Client: My target is the [ribosomal protein bS18]-alanine N-acetyltransferase from Actinomycetes: MRLRELMPADAPRCAELETELFAAESPWTKDMILAELARPHTFYFCVEDADGAVVGYAGIAMMGPAEHPEFEIHTIGTDPKYQRRGIGRMMMDNIIYIAKQKSAPIFLEVREGNAAAIAMYRAYGFQELGVRKNYYRPGVHAVTMKRDGE

My starting design is a 66-residue minibinder: MPFDADEVTEKLAEMTPEEAREYLEEREEEAERHGIPFMLFLKVILIYGKLSEEMEEAIEEFMRER

Modelled complex:
């Protein structure tokens, strides 16, 4: 498994994974992913298997001034066929490592009913802040979570 | 040697673009030895480092070559 920067050519594959993973929420389209890659304050990366296939992807926004940096996880996903192989941990460990460089807190949203993801984020030190009603669509809510800096 | 974004930023601020290229190549080799995601690390420096536009362009050019 190799971690690398996500490129525009990867957007169709990531959109396929978005649809598979987040069909009940608001999966990002290819064009939405391309728009995110073009923003100056974001960084998207992926995990390749030995054959060069994208099996995981994540994107963060690096917000706030240098004196008060904040990171947001905009999306993070692992190919369902490659679950439980440490791909999600690899991606999260790298996001945390980089946030620590600036002592930046990390924010994310996760579907309210996704108990497994919430438990995983708690294991990484994220705490629940509240619920954003109808975040993904009517009746589909998000839990906002924050990991404190340091 | 641990990677510290503030230290790397301070050193880059004192360099010419030409000096920075060799420095960044050395840091990339060290990052690989330690399993550090160097391109993501450089992105943090570009966003928060408050480097000159000339140095930011040099770093971006370095990244494009990878």
């Amino acid at each position: 498994m190799r971690l690398r920067e996500l490129m525009p050519a990867d957007a169709p594959r990531c959109a396929e994974l978005e649809t598979e993973l987040f069909a009940a929420e608001s999966p990002w389209t290819k064009d939405m992913i391309l728009a995110e890659l073009a923003r100056p304050h974001t960084f998207y990366f992926c995990v390749e298997d030995a054959d060069g296939a994208v099996v995981g992807y994540a994107g963060i926004a690096m917000m706030g001034p240098a004196e008060h940096p904040e990171f947001e996880i905009h999306t993070i996903g692992t190919d369902p066929k490659y679950q439980r192989r440490g791909i999600g941990r690899m991606m999260m460990d790298n996001i945390i490592y980089i946030a620590k460089q600036k002592s930046a807190p990390i924010f994310l949203e996760v579907r309210e009913g996704n108990a497994a993801a919430i438990a995983m984020y708690r294991a990484y030190g994220f705490q629940e802040l509240g619920v954003r009603k109808n975040y993904y669509r009517p009746g589909v809510h998000a839990v906002t979570m924050k990991r404190d800096g340091e | 040697m641990p990677f510290d974004a503030d230290e790397v930023t301070e050193k880059l601020a004192e360099m010419t673009p030409e000096e920075a290229r060799e420095y960044l190549e050395e840091r990339e080799e060290e990052a690989e030895r330690h399993g550090i995601p160097f391109m993501l690390f450089l992105k943090v420096i570009l966003i928060y480092g408050k480097l000159s536009e000339e140095m930011e362009e040099a770093i971006e050019e370095f990244m494009r070559e990878r």

Where does it sit?

Consultant: Its third helix lies across a largely hydrophobic target surface that includes Phe43, Met62, Phe71 and Ile98, while its N-terminal region meets the target's Gln101 and Lys102. All structures and binding changes here are computed rather than measured.

Client: In the first trial, does Pro37→Phe make the binder attach better?

Consultant: Yes, it is predicted to attach far better. In this binder loop, proline rests against the target's Asn94 and Ile98. Phenylalanine leaves Ile98 but reaches the target's Leu3, Arg4, Phe43 and Phe45, and its backbone hydrogen-bonds to Asn94, which binder Leu40 now also touches. Covering this patch and freeing the backbone from proline's ring probably both help. This becomes the current lead.

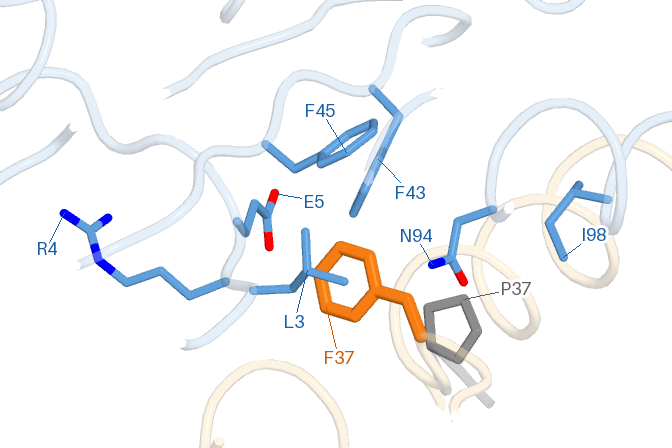
Pro37→Phe, with the old side chain gray, the new one orange, and target residues including Leu3, Phe43, Phe45 and Asn94 blue. Only one of the repeated predictions is pictured each time, with dashes for its possible hydrogen bonds; a bond that most other predictions lack is treated as absent in the text.

Client: How does predicted affinity change with Met1→Val?

Consultant: It holds steady. The binder's first residue trades contact with the target's Lys100 for Tyr97, apparently an even exchange. Met1 stays.

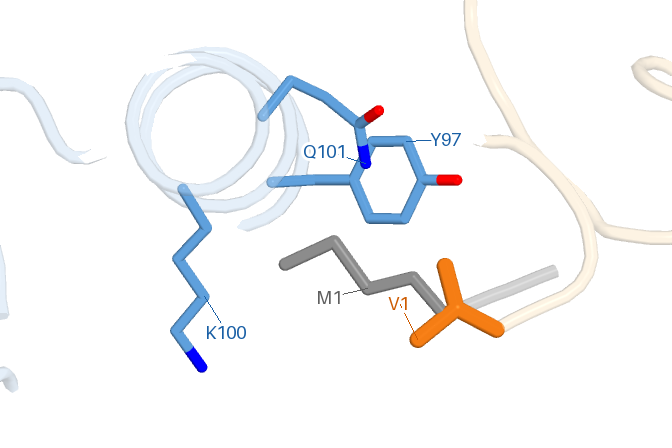
Met1→Val beside target Tyr97, Lys100 and Gln101.

Client: How does Phe37→Ile compare with the current lead?

Consultant: It probably matches it. Isoleucine loses the target's Arg4 but keeps the other partners and the Asn94 hydrogen bond, while some contacts shift elsewhere. An aromatic ring seems unnecessary here, though Phe37 stays.

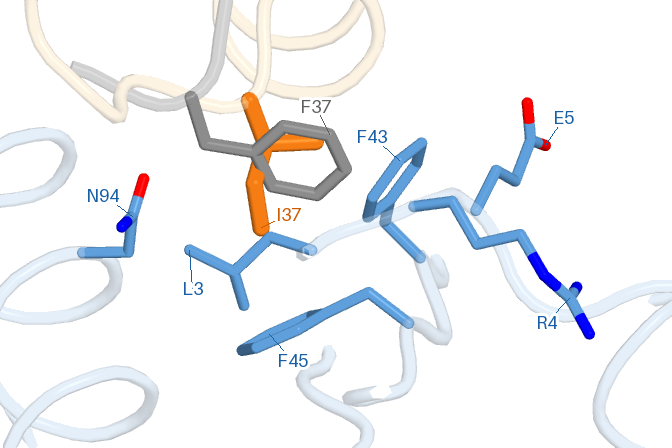
Phe37→Ile among target Leu3, Arg4, Phe43 and Phe45.

Client: Does the binder attach better with Phe37→Tyr?

Consultant: No, modelled attachment is about as before. Tyrosine adds a hydrogen bond to the backbone of target Glu5 and stops packing against Asn94, with no evident net benefit. The current lead stands.

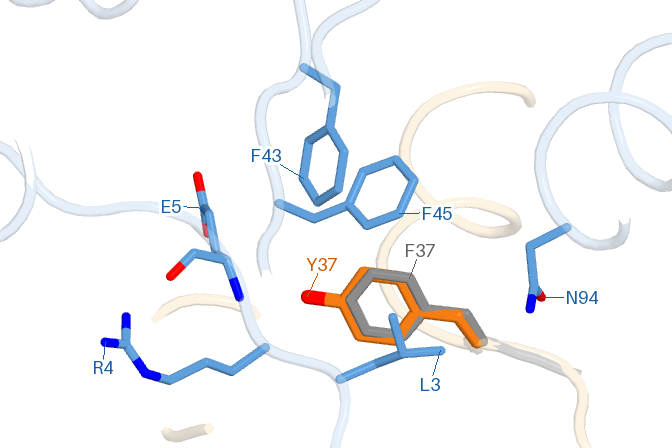
Phe37→Tyr near target Glu5, Phe43, Phe45 and Asn94.

Client: What does Asp6→Glu do to predicted affinity?

Consultant: It leaves it about level. Aspartate forms a salt bridge with the target's Lys102, whereas the longer glutamate finds no lasting partner, suggesting that the bridge contributes little. Asp6 remains.

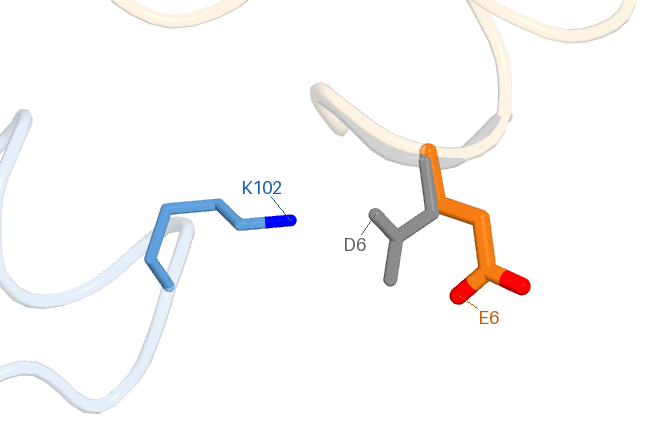
Asp6→Glu beside target Lys102.

Client: How does Ile36→Ala fare against the current lead?

Consultant: It probably underperforms, and is dropped. Isoleucine leans from its loop onto the target's Tyr97, while alanine only grazes Asn94. A methyl group seems too short to reach the aromatic ring.

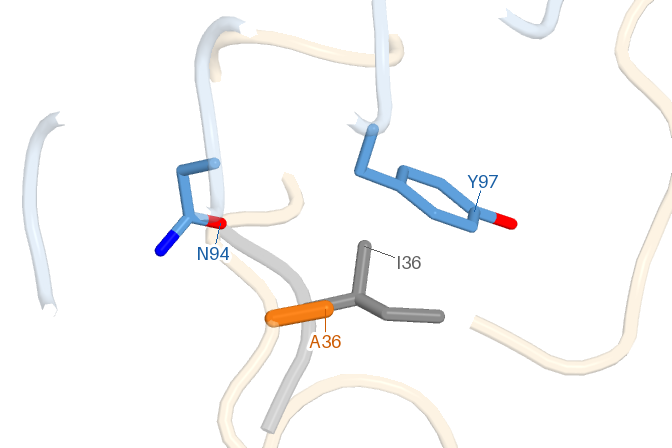
Ile36→Ala near target Asn94 and Tyr97.

Client: Does Phe37→Trp improve attachment?

Consultant: No, the binder is expected to attach less well, so Phe37 stays. Tryptophan keeps most contacts but no longer packs against the target's Asn94. Tyrosine loses that packing harmlessly, so the contacts don't explain the decline. The double ring may simply be too bulky.

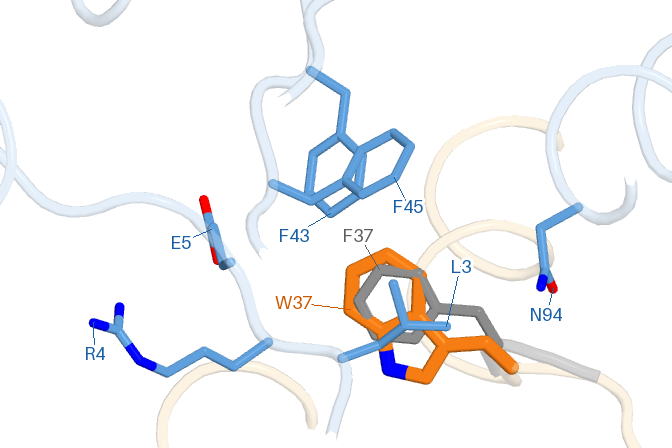
Phe37→Trp among target Leu3, Phe43, Phe45 and Asn94.

Client: What happens to predicted affinity with Ile36→Val?

Consultant: It is essentially unchanged. Unlike alanine, valine preserves the contact with target Tyr97, so a smaller branched hydrophobic group appears sufficient. The current lead keeps Ile36.

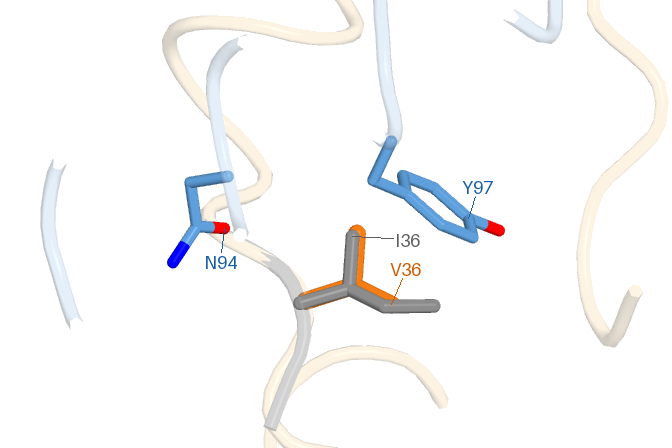
Ile36→Val near target Asn94 and Tyr97.

Client: How does Phe41→Thr measure up to the current lead?

Consultant: It probably falls far short. From the third helix, phenylalanine presses on the target's Ile98 and Gln101, whereas the small, polar threonine merely brushes Ile98. Binder Ile36 also moves off target Tyr97, and binder Phe3 loses its backbone hydrogen bond to that residue. The ring may therefore brace its neighbours too, and it stays.

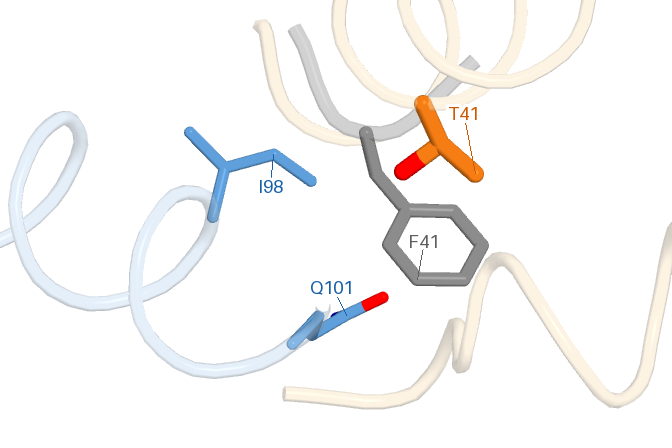
Phe41→Thr facing target Ile98 and Gln101.

Client: Is attachment better after Arg66→Lys?

Consultant: No, it is predicted to be much the same. The binder's terminal arginine hardly reaches the target's Arg2, and lysine makes no persistent contact, so little seems at stake. Arg66 is retained.

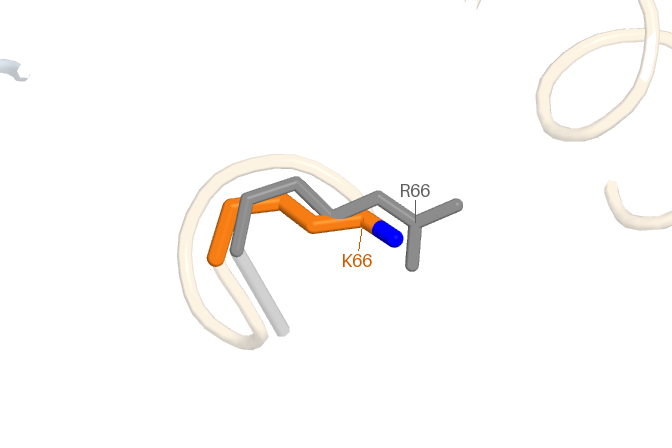
Arg66→Lys, with no target residue close enough to draw.

Client: How does predicted affinity respond to Tyr48→Arg?

Consultant: It falls sharply. This third-helix tyrosine nestles among the target's Met62, Pro65, Ala66, Pro69, Phe71 and Lys102, and hydrogen-bonds to the Met63 backbone. Arginine keeps only Lys102, bringing two positive charges together, and binder Asp6 loses its salt bridge. Lost packing and repulsion plausibly outweigh a new bridge between binder Lys43 and target Glu5. The substitution is discarded.

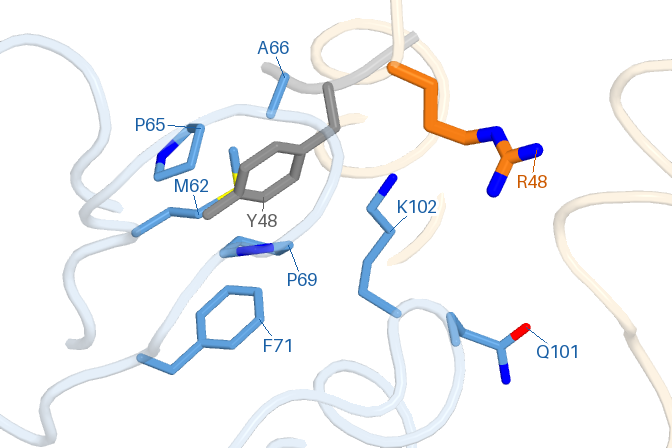
Tyr48→Arg among target Met62, Pro69, Phe71 and Lys102.

Client: How would you rate Tyr48→Trp against the current lead?

Consultant: It probably underperforms by a wide margin, and is set aside. Tryptophan retains most of the packing but loses the target's Pro65, and its hydrogen bond goes to the backbone of Gly64 instead of Met63. So large a penalty for modest changes suggests a pocket that is particular about shape and hydrogen-bond geometry.

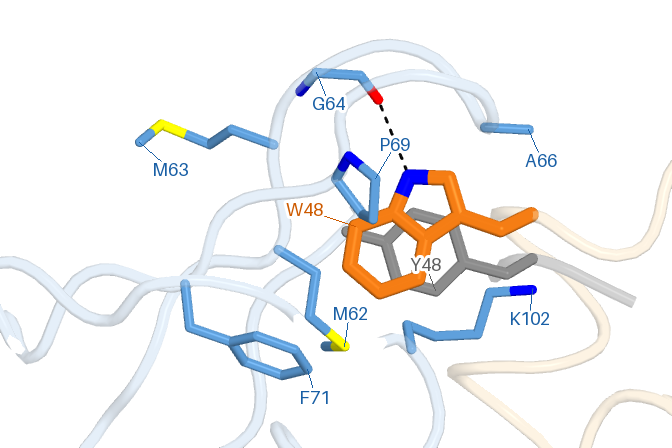
Tyr48→Trp beside target Met62, Met63, Gly64 and Phe71.

Client: Does the binder attach better with Tyr48→Leu?

Consultant: No, modelled attachment is weaker, though the loss is smaller than with arginine or tryptophan. Leucine touches only the target's Ala66 and Lys102, and its side chain cannot hydrogen-bond. It may underfill the pocket while avoiding extra charge or bulk. Tyr48 stays.

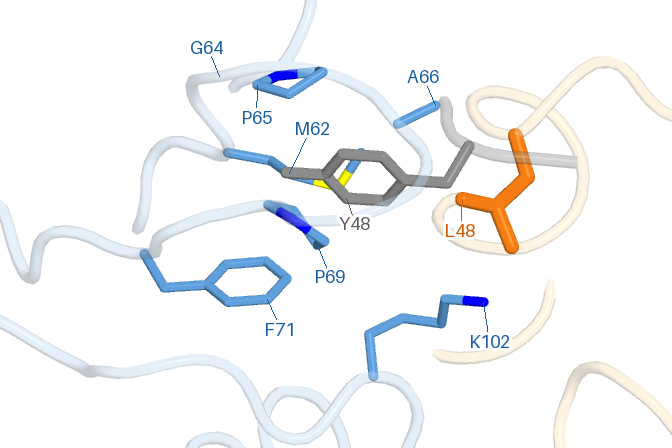
Tyr48→Leu among target Met62, Ala66, Phe71 and Lys102.

Client: What is the effect of Ala5→Ser on predicted affinity?

Consultant: It holds steady. Serine gives up packing against the target's Gln101 but keeps the backbone hydrogen bond to it, so that packing looks dispensable. Ala5 remains.

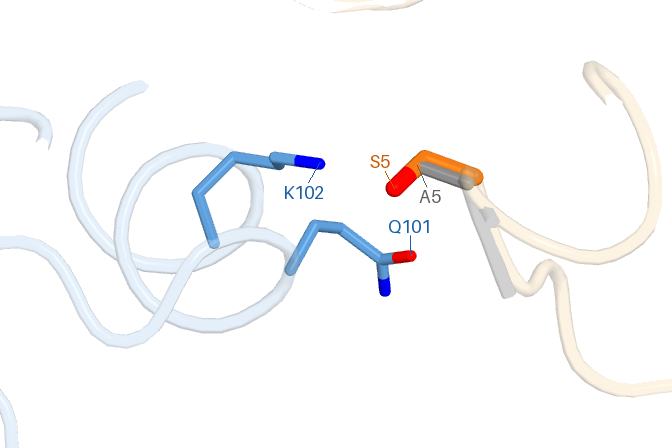
Ala5→Ser near target Gln101 and Lys102.

Client: How does Phe3→Leu compare with the current lead?

Consultant: It probably outperforms it. Both residues hydrogen-bond through their backbone to the target's Tyr97 and Gln101, so their own contacts don't explain the gain. Binder Pro2 now rests on Tyr97, however, hinting that leucine lets the N-terminal loop settle better. Leu3 joins Phe37 in the current lead.

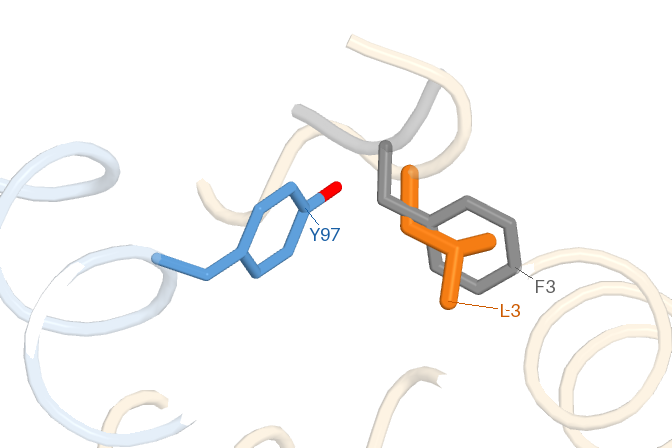
Phe3→Leu beside target Tyr97.

Client: Does Val44→Tyr make the binder attach better?

Consultant: Yes, it is predicted to attach better. Valine, in the third helix, touches the target's Met62, Ile98 and Lys102. Tyrosine keeps the first two and exchanges Lys102 for Phe71 and Gln101. Binder Phe41, Lys43 and Tyr48 lose contact with target Gln101, Met62 and Lys102 respectively, but the larger ring presumably fills this space well enough to compensate. The substitution is kept.

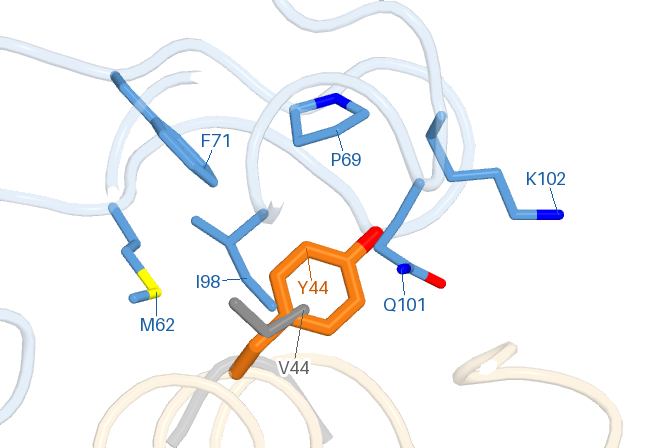
Val44→Tyr among target Met62, Phe71, Ile98 and Gln101.

Client: Which design is best overall?

Consultant: The one combining Pro37→Phe, Phe3→Leu and Val44→Tyr, which has a confidently modelled interface and is predicted to bind far better than the start: MPLDADEVTEKLAEMTPEEAREYLEEREEEAERHGIFFMLFLKYILIYGKLSEEMEEAIEEFMRER

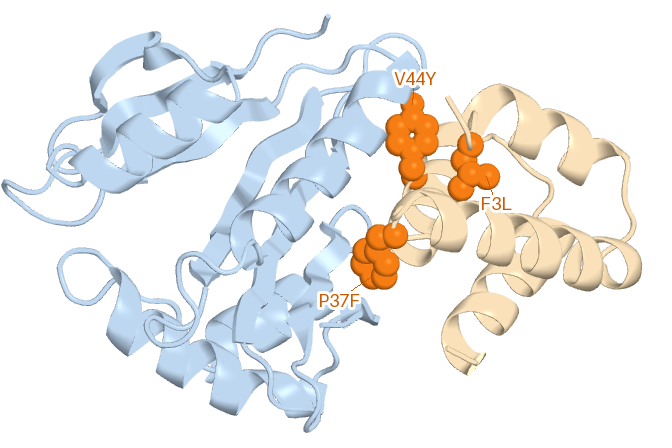
The whole final complex, with the target pale blue, the binder pale orange, and binder Leu3, Phe37 and Tyr44 as orange spheres.

Client: So what does this target want from a binder?

Consultant: The predictions favor well-fitted hydrophobic and aromatic side chains on the third helix and the loop before it. At binder position 37, phenylalanine, isoleucine or tyrosine suits the target's patch of Leu3, Phe43 and Phe45. Position 36 wants isoleucine or valine against target Tyr97, and position 41 favors phenylalanine over target Ile98. Tyrosines at 44 and 48 cover the target's Met62 and Phe71, with Tyr48 also bonding to the Met63 backbone. Leucine is preferred to phenylalanine at binder position 3, while the substitutions tried at 1, 5, 6 and 66 matter little.

The predictions argue against proline or tryptophan at 37, alanine at 36 and threonine at 41. They also favor leaving Tyr48 alone, and above all keeping a bulkier ring or a positive charge out of its pocket beside the target's Lys102.